# Reading a Helical Interface Built Around an Exposed Arginine

## The arginine and its surroundings

The most distinctive feature of this site is an arginine on a strand, close to a run of mostly nonpolar helix residues. The target is a PD(D/E)XK endonuclease domain-containing protein from Pseudomonadota. Every structure and binding outcome below is a computer prediction; none has been measured.

Target sequence: MNETTTGLIGEYIAAAAILGLGWRVSMAQQDRVDMVAWYGQDFIRVQAKTASLLDNSNRRSPSHHFQLGHGCKTKKLPTQDDYDVLCLVSPDARRVLFMPVTSVRQYTMRLQPSRFTPEAETDSWDKAVAIVMETRR

Starting binder sequence: QEYSLKELKEIFKFLSEVFKRMKKKIKRRLKKLAKEGGSKKNPERRKRDKLLLKLVKIMDKKMRKAMKKLIKEKKKKEKKKQ

Predicted structure:
Amino acid sequence: MNETTTGLIGEYIAAAAILGLGWRVSMAQQDRVDMVAWYGQDFIRVQAKTASLLDNSNRRSPSHHFQLGHGCKTKKLPTQDDYDVLCLVSPDARRVLFMPVTSVRQYTMRLQPSRFTPEAETDSWDKAVAIVMETRR
Amino acid sequence: QEYSLKELKEIFKFLSEVFKRMKKKIKRRLKKLAKEGGSKKNPERRKRDKLLLKLVKIMDKKMRKAMKKLIKEKKKKEKKKQ
């Protein structure tokens, strides 16, 4: 597990969000899986990606930047072999957004901070999980 | 960008409050189930809530340990840069 300050903070924000949604969470010690969420017999492997804190010194509308690929020289997109659900963390909003790994089609992503709302957090989890479960059938 | 000491303390306070509320909510549910004589028809709900409370307590303890360490390390780094 990478123990950078930003990453560690993001993992706990993500874990708190998933626990708040009623799912159980265990932290993982695996390369691309930060935690496992479960409910009944359903298990979801989750990776958290945490944006840097926003710099408000520029008056333009700042956005969160996320690095979604892996690898140093030759970047690769994640697949279902890596994890099930991506958790995008905004430390500024203290909230997250979820997406199924099958929706990750870019190496980077920009998201406006306004996207990180309580309703979006719940909605994105439900949608991501539904897609993962459909893929497994 | 690195987190400032103030920002780390604010995040720690936020997470502490979140875990505290979760523990309270689960404890209230368990207390209610105990009053109802531990309904014979659904012992699994009580099991699930007991497990959830245990996991929230473990996560809270890990979170607190990690955040206190980050804050302590940030204080040391700020001293050395001065």

The arginine is target R24. Nearby lie target G22, W38 and Y39, while target helix residues T5, I9, Y12, I13, A16 and L19 offer a largely nonpolar surface. The binder is an 82-residue minibinder that covers the site with two helices and a short leading loop. In the starting design, helix 1 lies along the target helices, and helix 2 spans both them and R24. Each variant below is built from the best design so far and compared with it.

## The loop and helix 1 against the target helices

What happens with the substitutions Y3I and L15F? Binder Y3, in the loop, sits against target T5, T6, I9, L53 and P91. Binder L15, on helix 1, lies against target Y12 and I13.

Result: The variant scores far below the starting design, which remains the best. The model no longer settles on a reliable docked arrangement, so there are no new contacts to read. Losing tyrosine's broad aromatic ring and enlarging L15 may both matter, but the pair cannot be separated.

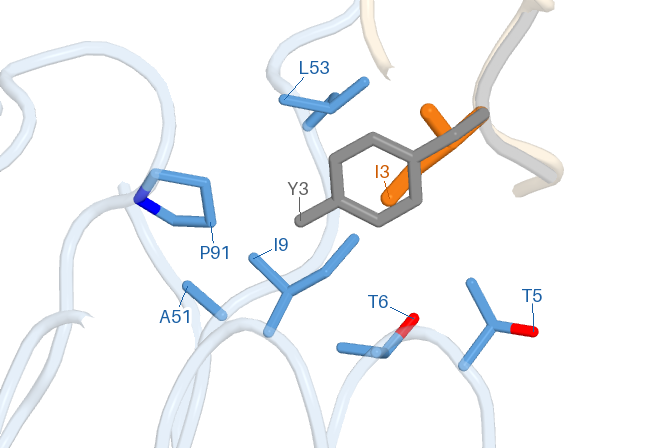
Y3I laid onto the earlier design's pose, with target T5, T6, I9, A51, L53 and P91 in blue, the old side chain in gray and the new one in orange. The close-ups each come from a single predicted structure, whose polar contacts are dashed; some don't hold up in repeat predictions, and the text doesn't count them.

How does the interface respond to L15V together with V56L? L15 touches target Y12 and I13; V56, on helix 2, packs against target L19.

Result: Computed binding goes down, and the starting design stays in place. Again the docking is not predicted reliably. Both substitutions keep a nonpolar side chain, so a change of size is the likelier problem, though which position is responsible stays open.

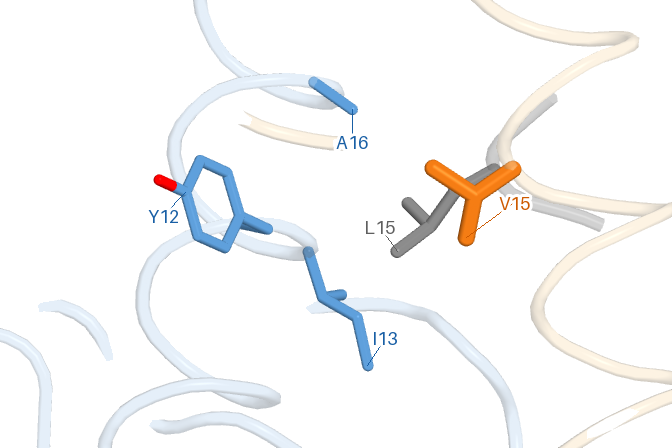
L15V laid onto the earlier design's pose, with target Y12, I13 and A16.

Can helix 1 take L8M and F19W? Binder L8 makes only light contact with target T5 and I9, whereas binder F19 packs against target A16 and L19.

Result: The modelled interaction gets much weaker, and neither substitution is kept. No trustworthy placement comes out of the prediction. Tryptophan is bulkier than phenylalanine and may fit poorly beside A16 and L19, but L8M changed at the same time.

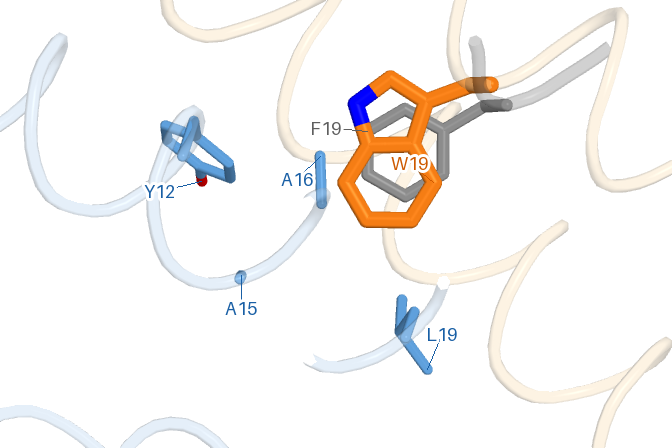
F19W, with target Y12, A15, A16 and L19.

What do F14Y and L15W do side by side on helix 1? F14 lies against target R94, and L15 against target Y12 and I13.

Result: Predicted affinity is far lower, so the starting design still leads. The model offers no dependable binding position. The large increase in size at L15 is a plausible cause, but F14Y cannot be cleared.

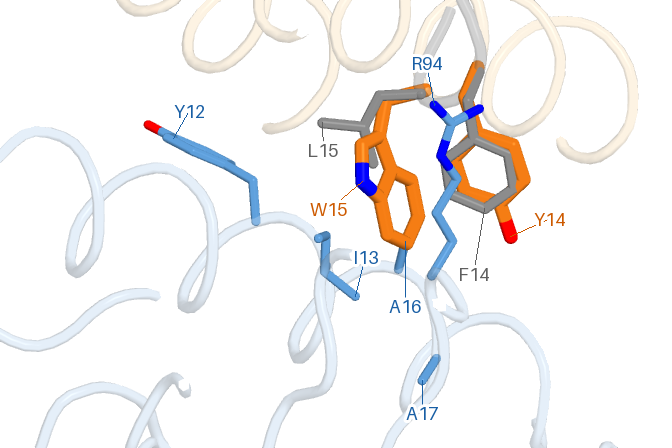
L15W and F14Y laid onto the earlier design's pose, with target Y12, I13, A16, A17 and R94.

What if V56 on helix 2, which packs against target L19, becomes asparagine through V56N alone?

Result: The variant scores below the best design so far and is set aside. Its docking is too uncertain to list contacts. With a single substitution the drop belongs to V56N, and a polar amide in place of a nonpolar side chain facing leucine is the probable reason.

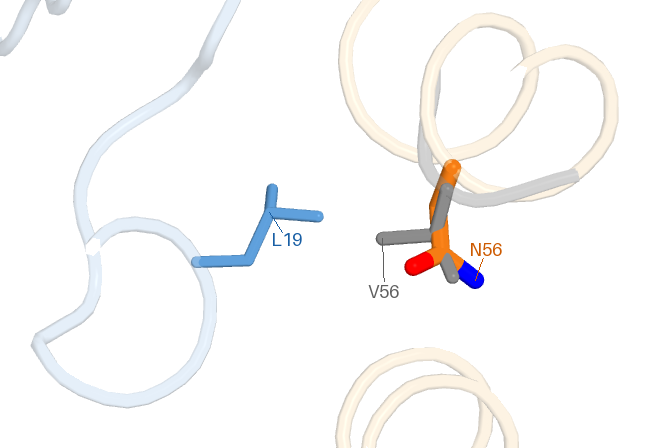
V56N, with target L19.

## The strand carrying R24

How does the pair K25R and R48Y behave? K25, on helix 1, has no steady contact with the target. R48, on helix 2, packs on target R24, its like charge close by, and its own backbone hydrogen-bonds to R24.

Result: The variant is predicted to improve binding by a large margin and becomes the best design so far, carrying both substitutions. The Y48 side chain hydrogen-bonds to the backbone of G22 and packs on R24 and Y39, while R25 lightly touches G20. M22 gains contact with G20 and L52 with G22, though Y3 loses P91. Removing a positive charge beside R24 probably helps, but the two substitutions are not tested apart.

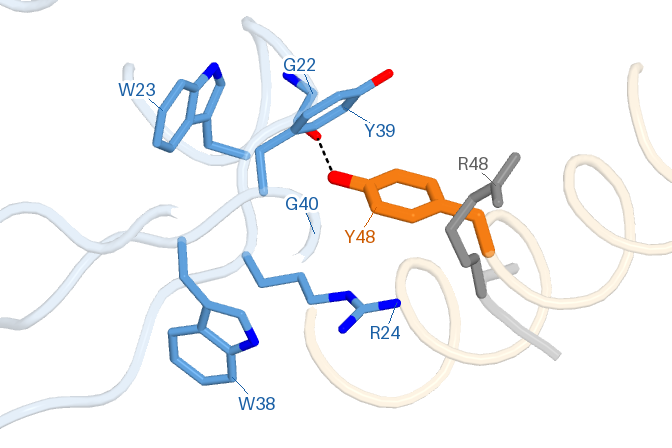
R48Y, with target G22, W23, R24, W38, Y39 and G40.

## Helix 1 along Y12, L19 and G20

In the design now carrying R25 and Y48, what does L15V do by itself? L15 still lies against target Y12 and I13.

Result: Computed binding goes down sharply, and leucine stays. No reliable docked arrangement is predicted. Here the loss belongs to L15V alone; valine is smaller, so it probably fills the space beside Y12 and I13 less well.

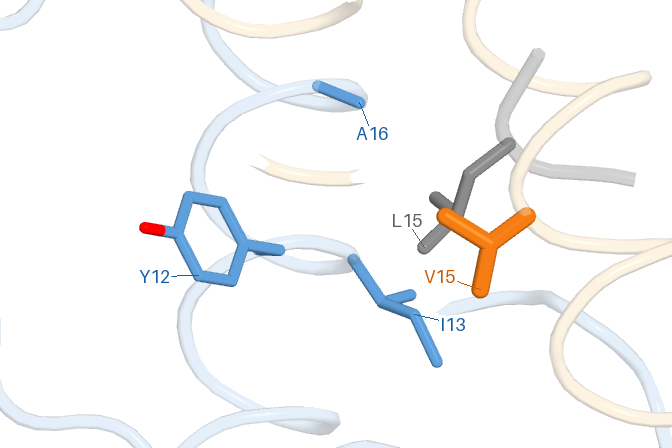
L15V, with target Y12, I13 and A16.

What follows from M22R and K62R? M22, on helix 1, packs against target A16, L19 and G20; K62, on helix 2, packs on target Y12.

Result: The variant scores far below the best design so far and is not carried forward. The R22 side chain hydrogen-bonds to the backbone of A16 and keeps G20, but loses L19; R62 still packs on Y12. L52 also loses G22. A charged side chain is probably a poor exchange for a nonpolar one near L19, although K62R may contribute.

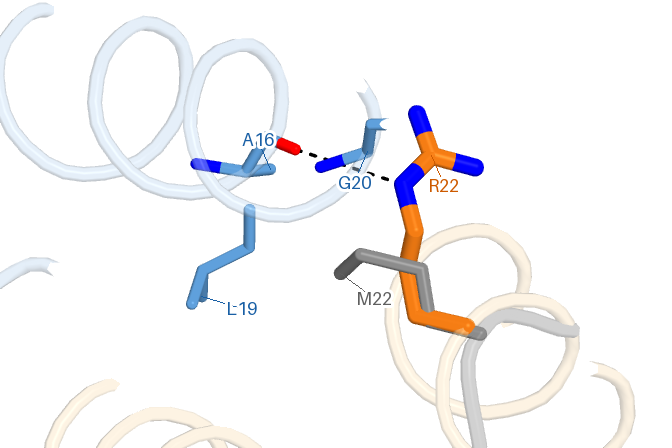
M22R, with target A16, L19 and G20.

And M22I with L51K? M22 has the contacts just described, and L51, on helix 2, packs on target R24.

Result: The modelled interaction gets stronger, and both substitutions enter the best design so far. I22 packs on L19 and G20 but no longer on A16. K51 still packs on R24, now with a like charge nearby, while the R25 side chain gains a hydrogen bond to the backbone of G20. I22 keeps the position nonpolar, which may help; the contacts do not show what K51 adds.

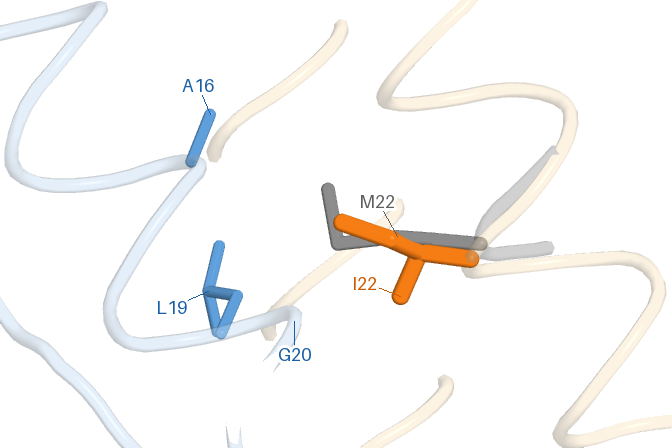
M22I, with target A16, L19 and G20.

## The outer reaches of the two helices

What do E7D and F14W change? Both are on helix 1: E7 packs on target L53, and F14 on target R94.

Result: Predicted affinity is about the same, and the earlier design is retained. D7 keeps L53, and W14 touches I13 as well as R94, but E10 loses its salt bridge with R94. The added aromatic contact and the lost charge pairing may roughly cancel.

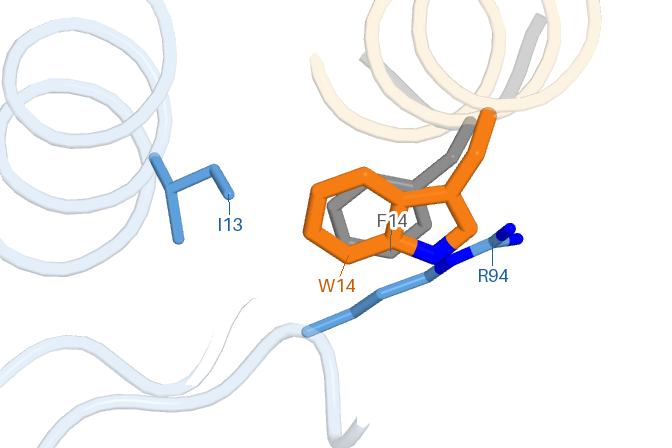
F14W, with target I13 and R94.

Does K69R matter, given that K69, on helix 2, has no steady contact with the target?

Result: The variant scores level with the best design so far and is not adopted. R69 only lightly touches L8. The positive charge is unchanged and the new contact slight, which probably explains the small effect.

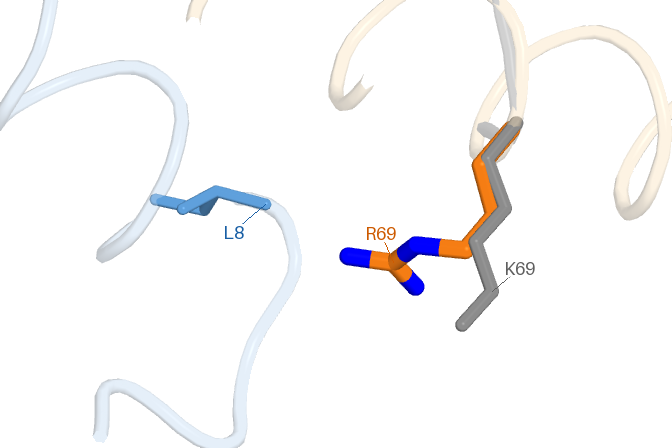
K69R, with target L8.

## Helix 2 over R24

How do L15Q and L52D fare together? L15 lies against target Y12 and I13; L52, on helix 2, packs on target G22 and R24.

Result: The variant is predicted to impair binding severely, and both leucines stay. The model finds no docking it can trust. Polar glutamine probably suits the nonpolar contact with I13 poorly, but the share due to D52 is unknown.

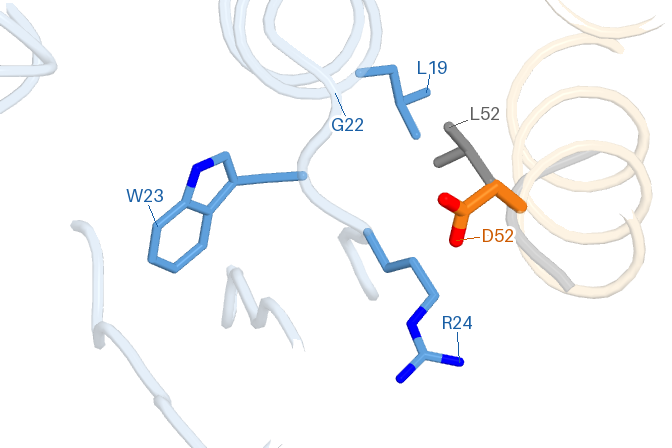
L52D laid onto the earlier design's pose, with target L19, G22, W23 and R24.

What about L55D alone? L55, on helix 2, packs on target R24 and W38.

Result: Computed binding goes up, and D55 joins the best design so far. D55 forms a salt bridge with R24 and still packs on it, giving up W38. The Y48 side chain also gains a hydrogen bond to the backbone of R24. The opposite charges of aspartate and arginine are the likely source of the gain.

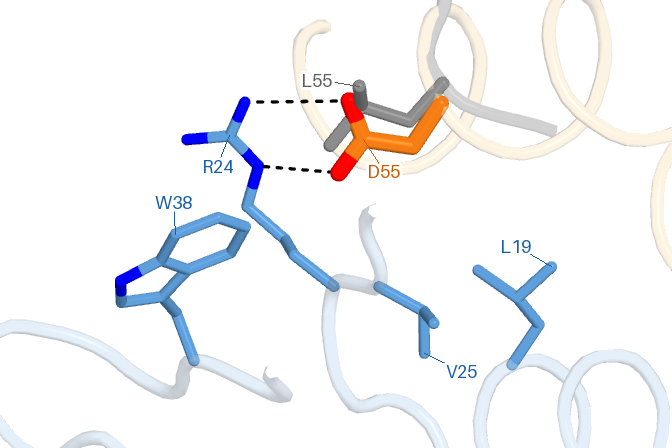
L55D, with target L19, R24, V25 and W38.

## Where M59 and F19 meet the target

Can the interface absorb E10D and M59L? E10, on helix 1, makes light contact with target R94. M59, on helix 2, packs on target Y12, A15, L19, V25, S26 and M27.

Result: The modelled interaction is essentially unchanged, so the earlier design holds. D10 still lightly touches R94. L59 keeps L19, V25 and M27 but loses the other three, and A66 loses Y12. Both substitutions preserve the character of the side chain, which may be why so little shifts.

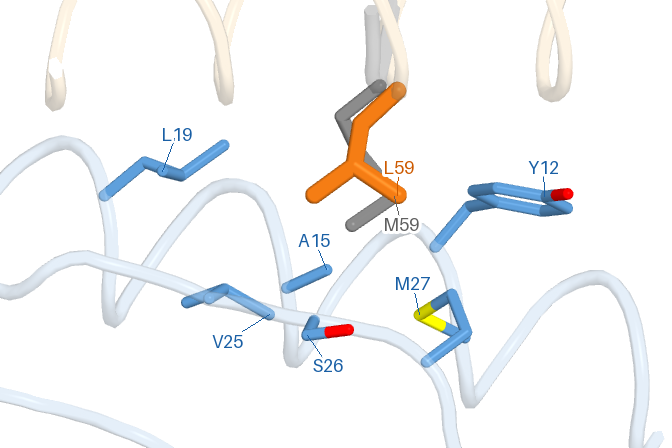
M59L, with target Y12, A15, L19, V25, S26 and M27.

What if M59, with that same set of contacts, becomes isoleucine through M59I alone?

Result: The variant scores neither clearly above nor clearly below the best design so far, and methionine remains. I59 keeps Y12, L19, V25 and M27 while losing A15 and S26. Its nonpolar side chain probably preserves enough of the contact.

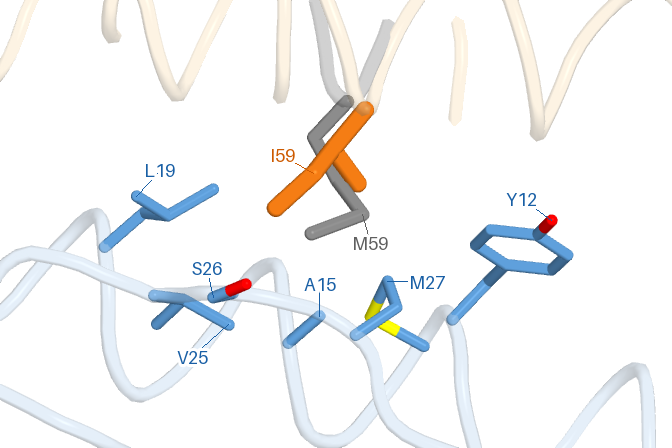
M59I, with target Y12, A15, L19, V25, S26 and M27.

How does F19W act alone, where F19 packs on target A16 and L19?

Result: Predicted affinity is lower, and phenylalanine is kept. W19 reaches Y12 and A15 as well as A16 and L19, and I22 gains A16. Yet M59 loses L19 and K62 loses Y12. The larger side chain may disturb its neighbors, so more contacts at one position need not mean a better interface.

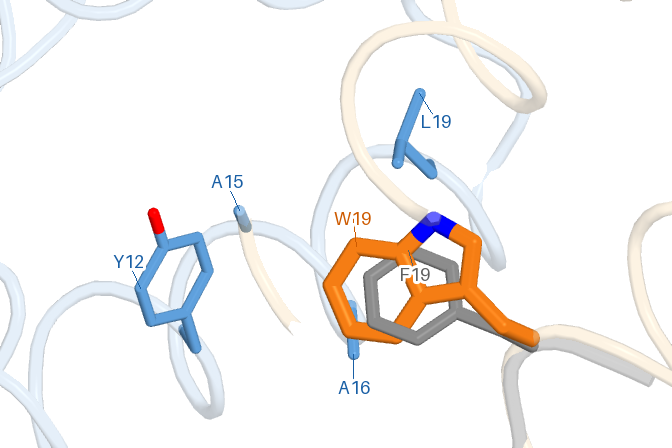
F19W, with target Y12, A15, A16 and L19.

## The complete interface

The overall best is the design that took on L55D. It differs from the start by M22I, K25R, R48Y, L51K and L55D, and it scores far above it, with a confidently predicted interface.

Final binder sequence: QEYSLKELKEIFKFLSEVFKRIKKRIKRRLKKLAKEGGSKKNPERRKYDKKLLKDVKIMDKKMRKAMKKLIKEKKKKEKKKQ

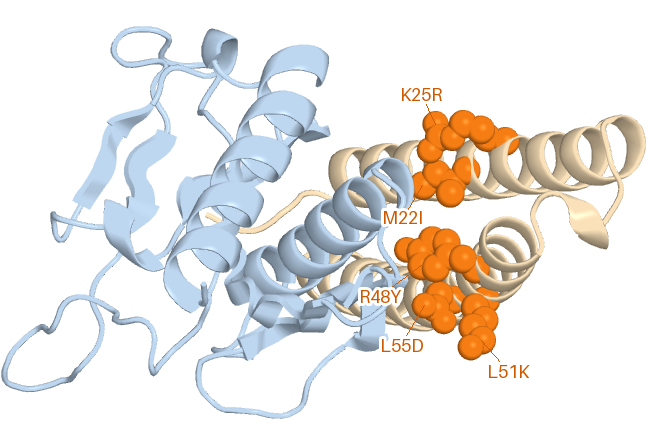
The whole final complex, with the target in pale blue, the binder in pale orange and the side chains that differ from the start as orange spheres.

## What this target wants from a binder

The predictions favor a nonpolar helix 1 against the target helices. Binder position 15 wants leucine: valine alone is costly, and phenylalanine, tryptophan and glutamine appear only in losing pairs. Position 19 favors phenylalanine over tryptophan. Position 22 seems to suit isoleucine and not arginine, though both were tested with partners.

On helix 2, position 56 favors valine over asparagine, while position 59 accepts methionine or isoleucine, and probably leucine. Around target R24, aspartate at position 55 is the clearest gain. Tyrosine at position 48 looks valuable, but it arrived with K25R. Like charge near R24 is not a simple veto, since K51 belongs to a pair that improved the prediction. Nor is acid welcome everywhere: D52 appeared only in a variant that fared badly, alongside L15Q.

The advice is to keep well-sized nonpolar side chains facing Y12, I13 and L19, to offer R24 a negative charge at position 55, and to avoid polar replacements or added bulk in the helix contacts.